Changing a nanobody against a Clostridium metallo-endopeptidase

Our starting design is a nanobody that sits across two stretches of its target, an ImmA/IrrE family metallo-endopeptidase from Clostridium, possibly a single domain of it. All structures and binding effects here are predictions and may be mistaken.

Target: MYIENYVKKSINKLIKKYDTDDMIDIVYNNKNLCIYFCKLTKNLNGYYKYLSPKQQLLVVNENLSKQGKQCALFHEYGHCLLKHKGKTFSNSISGAYTKEEYEADMVSAYMFIVHNSIDNERINEIVLPPRVMYLVCKFLK

Starting nanobody: DVQLQASGGGSVQAGGSLRLSCVASQNLSENSPSGWYRQVPGSQRERVALIGVKKIEYAGSVEGRFTISRDNAKNSIYLQMNNLKPEDSAVYYCRALHEEWYWGQGTQVTVSS

Predicted starting complex, target first:
């Protein structure tokens, strides 16, 4: 419950700061991120790597669907927002579901809801990873 | 909690005009974005117009035809829709950020050819 409210408050603060509900624009307004869409292995949706405060890498698998790319982008941005500095690349490759991965999924779910104006009436038209989909449903209750 | 009440929908012939109103139960902050969205059955809800402190944004399909405005004294936001087209037919929803996001109930706009 605490992390859910923290994620909502953090994103809503950025919405007010940039005067927009376009979550992609919010991600790209972070000038410390180098953002790339590249071919990755089919088991890897993306990764985030913290090199320094001014040099952070965010990579998304270009072969994902449109909704999948958004979800992956917001997930990796979640690591940046929540300051997950040292373990995100390794976790992405190993597939382990850590607390940091759970928190990044929460950021992804909330940003996806805001960006796509999702409500309960449209939830059946979304195709997202099951872990993120669960969190989308949780935010909407 | 904030309640949003949208009104002003109806049926109109192509080329006509409608004005949608959305009244909030509490004062909406000038520093919080508010907007209008629309939804056609079978499609995702899309942003039509957003009004914030620094900027107003329109969907490309409505730019030049629709105008969003805000009257803080009346806790209201408006959407003036001119030169309506059949493809503008949809349920229109207002939305505002006031600590949390709130949706209004929809108002139907139907544009016949």
């Amino acid at each position: 419950m605490y992390i859910e409210n923290y994620v909502k408050k953090s994103i809503n603060k950025l919405i007010k700061k940039y005067d927009t509900d376009d979550m992609i624009d919010i991600v790209y307004n972070n000038k410390n991120l180098c953002i790339y869409f590249c071919k990755l292995t089919k088991n890897l949706n993306g990764y985030y790597k913290y090199l320094s405060p001014k040099q952070q890498l965010l990579v998304v698998n270009e072969n994902l669907s449109k909704q999948g790319k958004q979800c992956a982008l917001f997930h990796e941005y979640g690591h940046c927002l929540l300051k997950h500095k040292g373990k995100t690349f390794s976790n992405s490759i190993s597939g382990a579901y850590t607390k940091e991965e759970y928190e990044a999924d929460m950021v992804s779910a909330y940003m996806f809801i805001v960006h796509n104006s999702i409500d309960n009436e449209r939830i059946n038209e979304i195709v997202l990873p099951p872990r993120v989909m669960y969190l989308v449903c949780k935010f909407l209750k | 909690d904030v309640q949003l009440q949208a009104s002003g929908g109806g049926s109109v012939q192509a080329g006509g005009s409608l004005r949608l109103s959305c009244v909030a139960s509490q004062n909406l902050s000038e520093n919080s974005p508010s907007g209008w969205y629309r939804q056609v059955p079978g499609s995702q809800r899309e942003r039509v117009a957003l009004i914030g402190v620094k900027k107003i944004e329109y969907a490309g399909s409505v730019e030049g035809r629709f105008t969003i405005s805000r009257d803080n004294a009346k806790n209201s936001i408006y959407l003036q829709m001119n030169n309506l087209k059949p493809e503008d037919s949809a349920v229109y929803y207002c939305r505002a950020l006031h600590e949390e996001w709130y949706w209004g109930q929809g108002t139907q706009v139907t544009v016949s050819s």

Numbering is sequential along each chain. The nanobody's CDR3 lies against the target helix bearing Lys8, Asn12, Ile15 and Lys16, and CDR2 follows the adjoining loop at Asp19 and Thr20. Framework side chains reach target Asp21, Ser117 and Asp119. Each trial changes the template, the best nanobody so far.

What happens with Pro33→Val in CDR1 and Lys54→Ser in CDR2? Predicted affinity is lower. In the template, Pro33 rests on target Lys16 and the Lys54 backbone bonds to target Asp19. The variant cannot be placed reliably, so contacts offer no explanation.

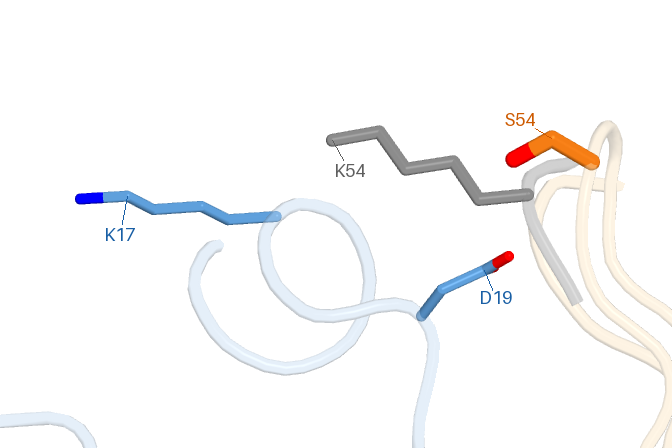
Lys54→Ser overlaid on the template's pose near target Lys17 and Asp19, with the old side chain gray, the new orange and target residues blue. Throughout, dashed lines are the polar contacts of just the one model drawn; only those that persist from model to model count as bonds in the text.

How about Pro33→Leu with Val53→Ala in CDR2? Predicted affinity is higher, and the pair enters the template. Leu33 gives up target Lys16 to nestle against Ile15, Asp19, Thr20 and Asp21, while Ala53 keeps the backbone bond to Asp19. Leucine's longer reach may help, though neither change is tested alone.

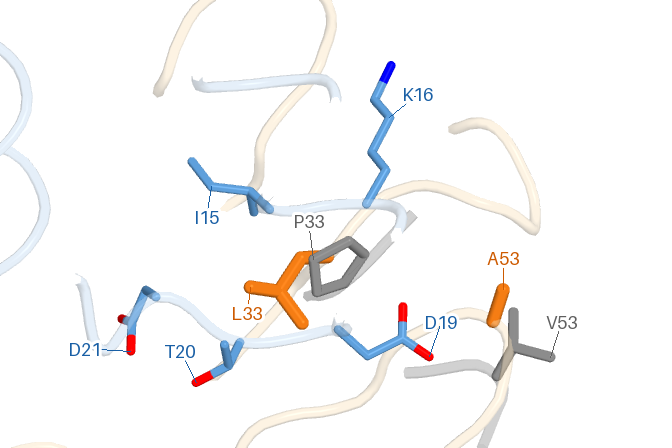
Pro33→Leu and Val53→Ala with target Ile15, Lys16 and Asp19 to Asp21.

What follows from Lys54→Arg, plus His98→Asp and Glu99→Asp in CDR3? By the model, binding is more likely, and all three are kept. Arg54 retains lysine's bonds to the backbone of target Lys16 and Lys17 and adds a salt bridge to Asp19. Asp98 bridges to target Lys16, where histidine had no steady partner, while Asp99 loses a backbone bond to target Asn12. The new pairings of opposite charges plausibly outweigh that loss.

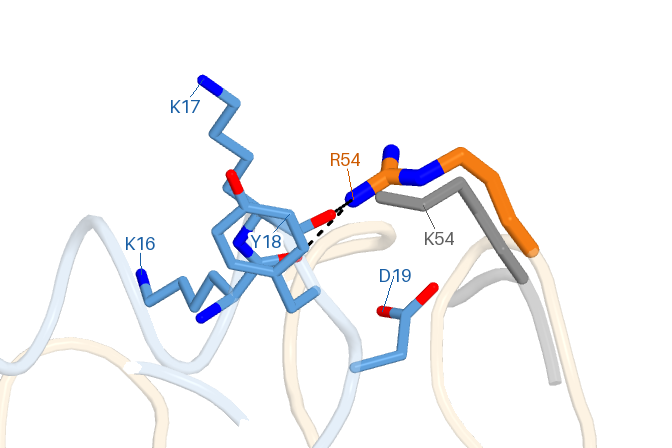
Lys54→Arg beside target Lys16 to Asp19.

And if we reverse a charge with Arg54→Asp? Predicted affinity drops. The salt bridge and the bonds to the backbone of target Lys16 and Lys17 disappear, and the new carboxylate sits near target Asp19, which probably repels it.

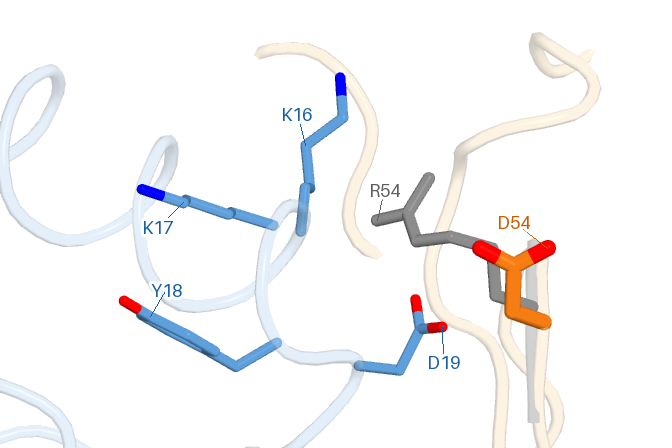
Arg54→Asp beside target Lys16 to Asp19.

What do Lys55→Ile in CDR2 and Asp98→Trp do together? The variant is less likely to bind, by the model. Ile55 still touches target Asp19 but cannot make lysine's hydrogen bond to the Tyr18 backbone. Trp98 keeps a backbone bond to target Lys16 without the salt bridge. Either loss could matter.

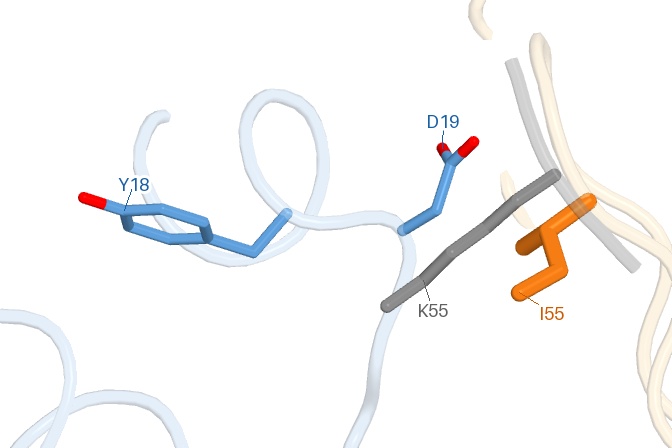
Lys55→Ile near target Tyr18 and Asp19.

How does Gly52→Ser fare in CDR2? It lowers predicted affinity. Glycine only grazes target Asp19, whereas serine hydrogen-bonds to it. However, the nanobody's Ala53 and Arg54 lose their backbone bonds to Asp19, and Arg54 releases target Lys17. The new bond seems to cost more than it brings.

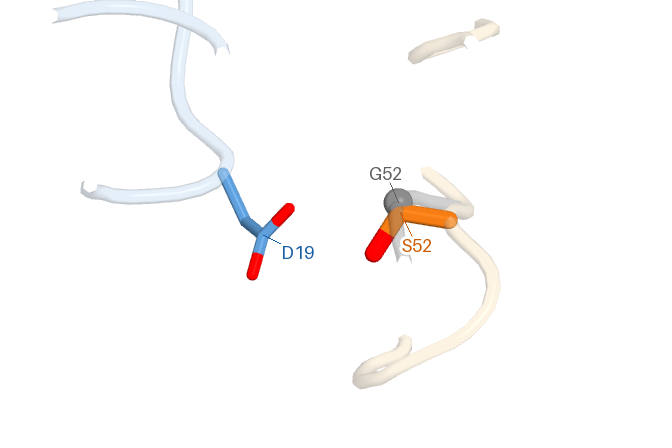
Gly52→Ser next to target Asp19.

What about Leu33→Gly with Leu97→Arg in CDR3? The model makes binding far less likely. In the template, Leu33 covers target Asp19 and Thr20, and Leu97 covers Asn12, Ile15 and Lys16. Removing both leucines may strip away nonpolar packing, but no dependable pose emerges to check this.

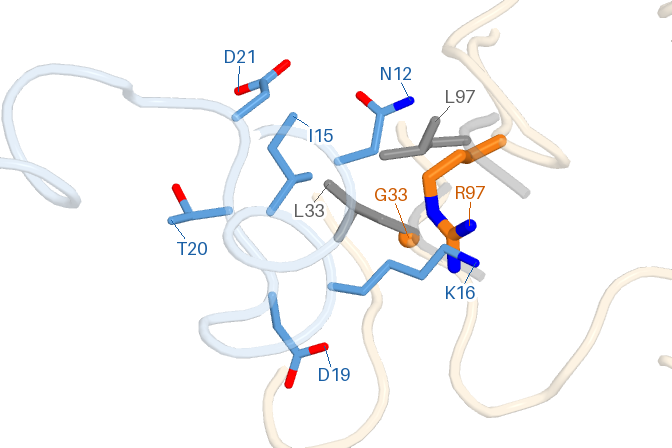
Leu97→Arg and Leu33→Gly overlaid on the template's pose, with target Asn12, Ile15, Lys16 and Asp19 to Asp21.

Where does Trp101→Ile in CDR3 take us? Predicted affinity rises, and Ile101 joins the template. Tryptophan touches target Ile15, Asp21 and Val114 and hydrogen-bonds to Tyr110; isoleucine simply leans on Tyr110. Meanwhile, the nanobody's Leu33 regains Ile15 and Asp21, and its Asn31 reaches target Lys16. Perhaps the smaller side chain lets CDR1 settle closer.

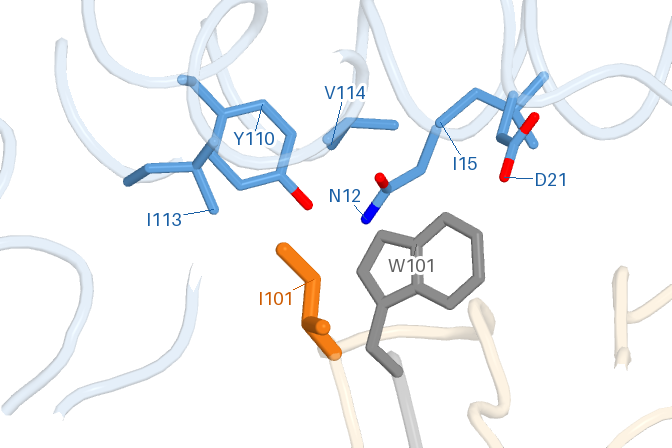
Trp101→Ile among target Asn12, Ile15, Asp21, Tyr110, Ile113 and Val114.

What comes of Asn31→Gly in CDR1 and Glu57→Arg in CDR2? This design is more likely to bind, by the model, and becomes the template. Gly31 largely lets go of target Lys16. Arg57 bonds to the backbone of target Tyr18 and Asp19, where glutamate had no lasting contact. A positive charge should suit this acidic loop, though the two changes share the credit.

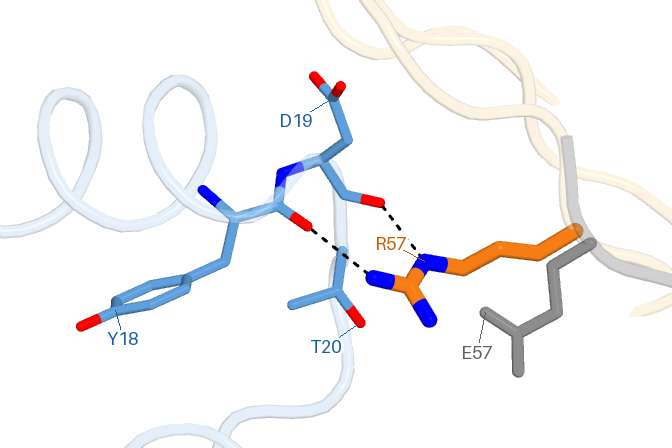
Glu57→Arg near target Tyr18, Asp19 and Thr20.

How do Arg54→Ser and Arg57→Asn compare? Their predicted affinity is lower. Ser54 hydrogen-bonds to target Asp19 but loses the salt bridge and the hold on the Lys16 and Lys17 backbone. Asn57 only brushes Asp19. Short, neutral side chains apparently cannot replace the arginines' reach and charge.

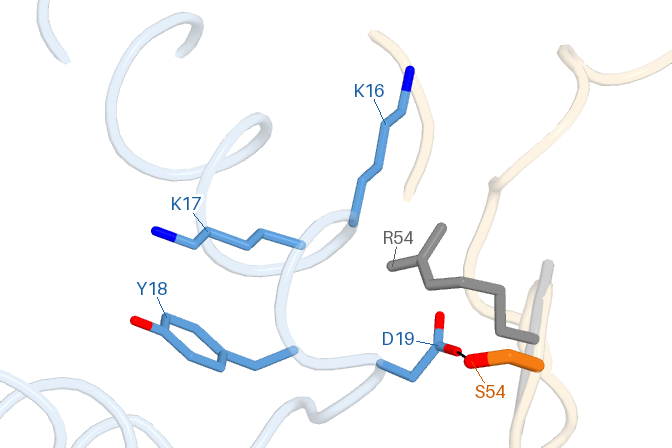
Arg54→Ser beside target Lys16 to Asp19.

What does Gly52→Thr do? Predicted affinity is about unchanged, so glycine stays. Like serine, threonine bonds to target Asp19 while the nanobody's Ala53 loses its bond there. This time Arg54 holds on and the new side chain also presses against Asp19, which may explain the more even trade.

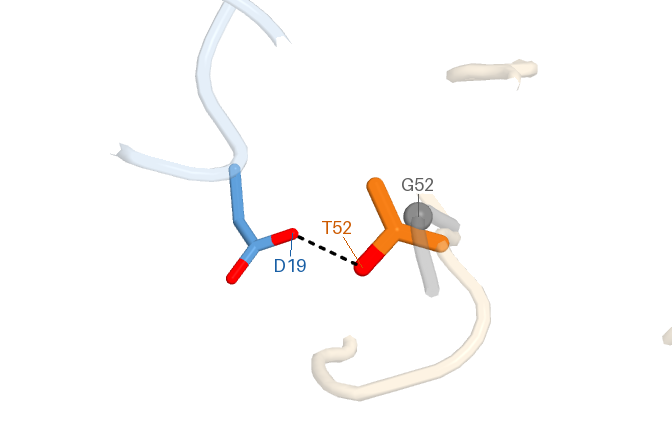
Gly52→Thr next to target Asp19.

And Leu33→His? Binding becomes less likely, by the model. Histidine touches the same target residues, Ile15 and Asp19 to Asp21, although the nanobody's Leu50 loses Asp21 and its Arg57 loses Tyr18. A flat, polar ring may fit this spot less well than leucine.

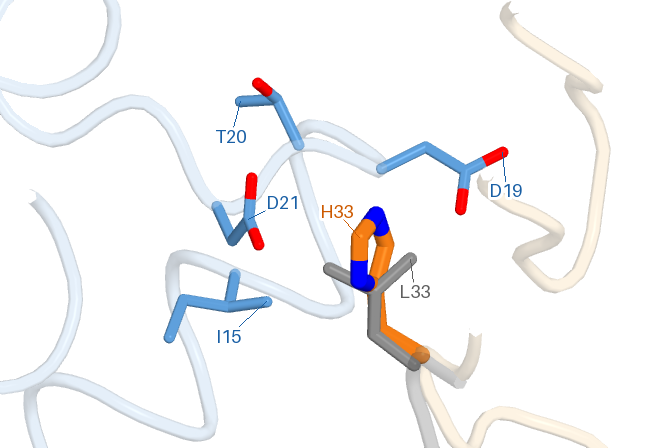
Leu33→His among target Ile15 and Asp19 to Asp21.

What happens when Ser29→Trp and Gly31→Glu in CDR1 accompany Ile101→Met? Predicted affinity falls. Trp29 loses serine's faint contact with target Lys16, and Glu31, like glycine, hardly meets it. Met101 leaves target Tyr110 for Ile113 and Val114, and the nanobody's Arg95 loses its bond to the Val114 backbone. We cannot single out a cause.

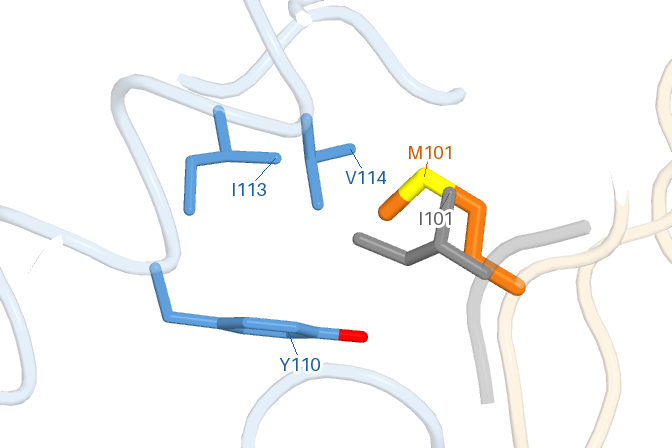
Ile101→Met near target Tyr110, Ile113 and Val114.

What about Lys55→Gly with Arg95→Gln in CDR3? Predicted affinity is much lower. Gly55 loses its backbone bond and close contact with target Asp19. Gln95 makes neither arginine's salt bridge to target Asp21 nor its bond to the Val114 backbone. Arg95 spans both stretches of the target, so losing it may be costly, but this trial does not isolate it.

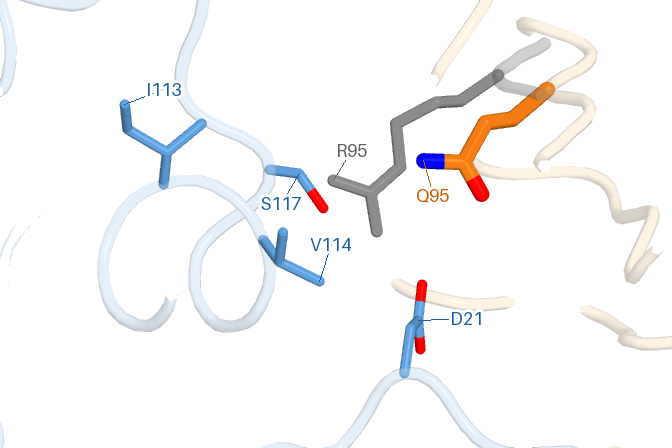
Arg95→Gln with target Asp21, Ile113, Val114 and Ser117.

How does Leu50→Asn fare in CDR2? The model finds it about as likely to bind, and leucine remains. Packing against target Asp21 becomes a hydrogen bond, while the nanobody's Arg54 loses its salt bridge and Arg57 its bond to target Tyr18. Gains and losses appear to cancel.

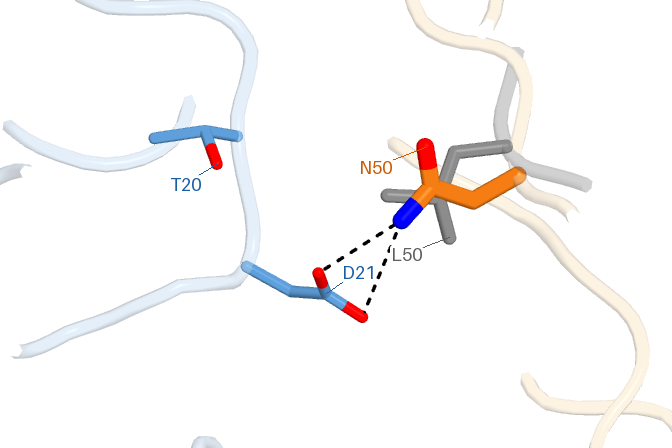
Leu50→Asn beside target Thr20 and Asp21.

What follows from Gly31→Glu with Ile101→Glu? Predicted affinity drops sharply. Glu31 again only skims target Lys16, while Glu101 leaves Tyr110 and finds no steady partner. A carboxylate probably suits this largely nonpolar patch poorly, though Glu31 may contribute.

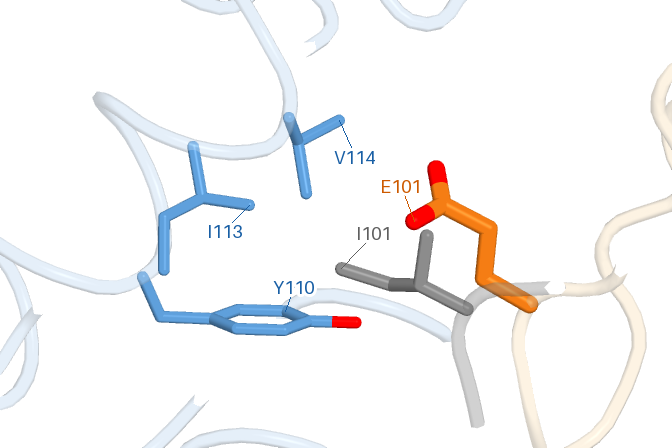
Ile101→Glu near target Tyr110, Ile113 and Val114.

And Gly31→Asp? Predicted affinity is about level, and the template keeps glycine. Aspartate forms a salt bridge with target Lys16, which glycine scarcely reaches, but the nanobody's Arg95 loses its bond to target Val114. The bridge may add little because the nanobody's Asp98 already pairs with that lysine.

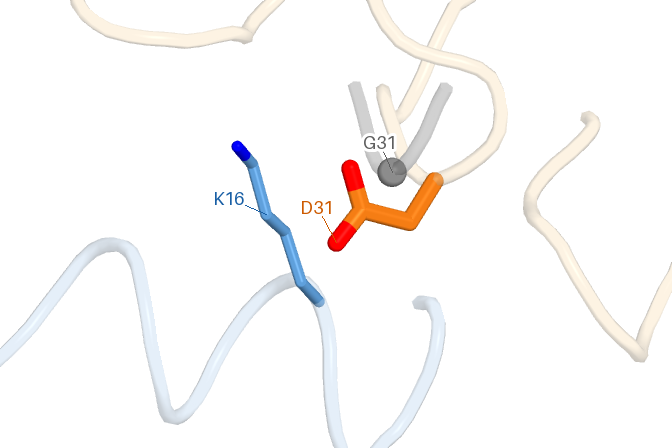
Gly31→Asp next to target Lys16.

What do Gly52→Ser and Ile101→Thr give together? By the model, the pair is far less likely to bind. Ser52 again bonds to target Asp19, while the smaller, more polar Thr101 almost loses target Tyr110. Serine alone was unfavorable in an earlier template, so both changes may contribute.

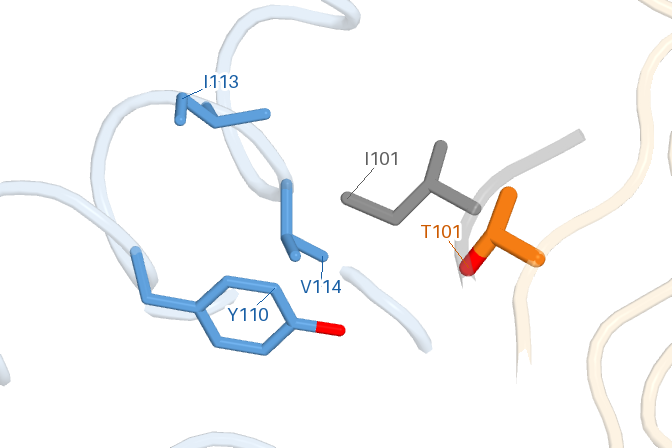
Ile101→Thr near target Tyr110, Ile113 and Val114.

The best design overall carries Asn31→Gly, Pro33→Leu, Val53→Ala, Lys54→Arg, Glu57→Arg, His98→Asp, Glu99→Asp and Trp101→Ile. Its predicted affinity is much higher than the start's, and its interface is modelled with confidence.

Final nanobody: DVQLQASGGGSVQAGGSLRLSCVASQNLSEGSLSGWYRQVPGSQRERVALIGARKIRYAGSVEGRFTISRDNAKNSIYLQMNNLKPEDSAVYYCRALDDEIYWGQGTQVTVSS

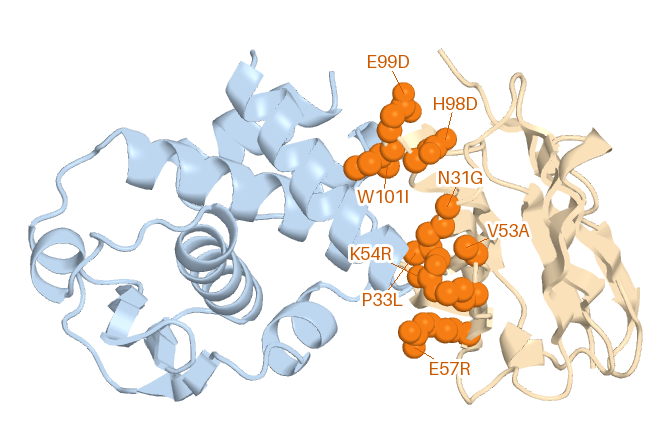
The final complex, target pale blue and nanobody pale orange, with side chains that differ from the start as orange spheres.

So what does this target want? The predictions favor long, positive side chains around its acidic loop. Nanobody Arg54, Lys55 and Arg57 gather at target Asp19 and the nearby backbone, while Arg47 and Arg95 pair with target Asp21, and Arg45 with Asp119. The target's helix lysines take the opposite charge, with nanobody Asp98 at Lys16 and Glu100 at Lys8.

Between these charges, the predictions favor medium-sized nonpolar side chains: nanobody Leu33 and Leu97 against target Ile15, and Ile101 against Tyr110. Framework Tyr37 and Trp103 add contacts around target Ser117, though they are never varied.

In the nanobody, the predictions argue against aspartate at 54, histidine at 33, serine at 52 and tryptophan at 101. Less certainly, because other changes came along, they disfavor polar side chains at 101 and removing the positive charges at 55, 57 and 95. An added hydrogen bond or salt bridge at 31, 50 or 52 brings no predicted gain, so weigh each new contact against what its neighbors lose.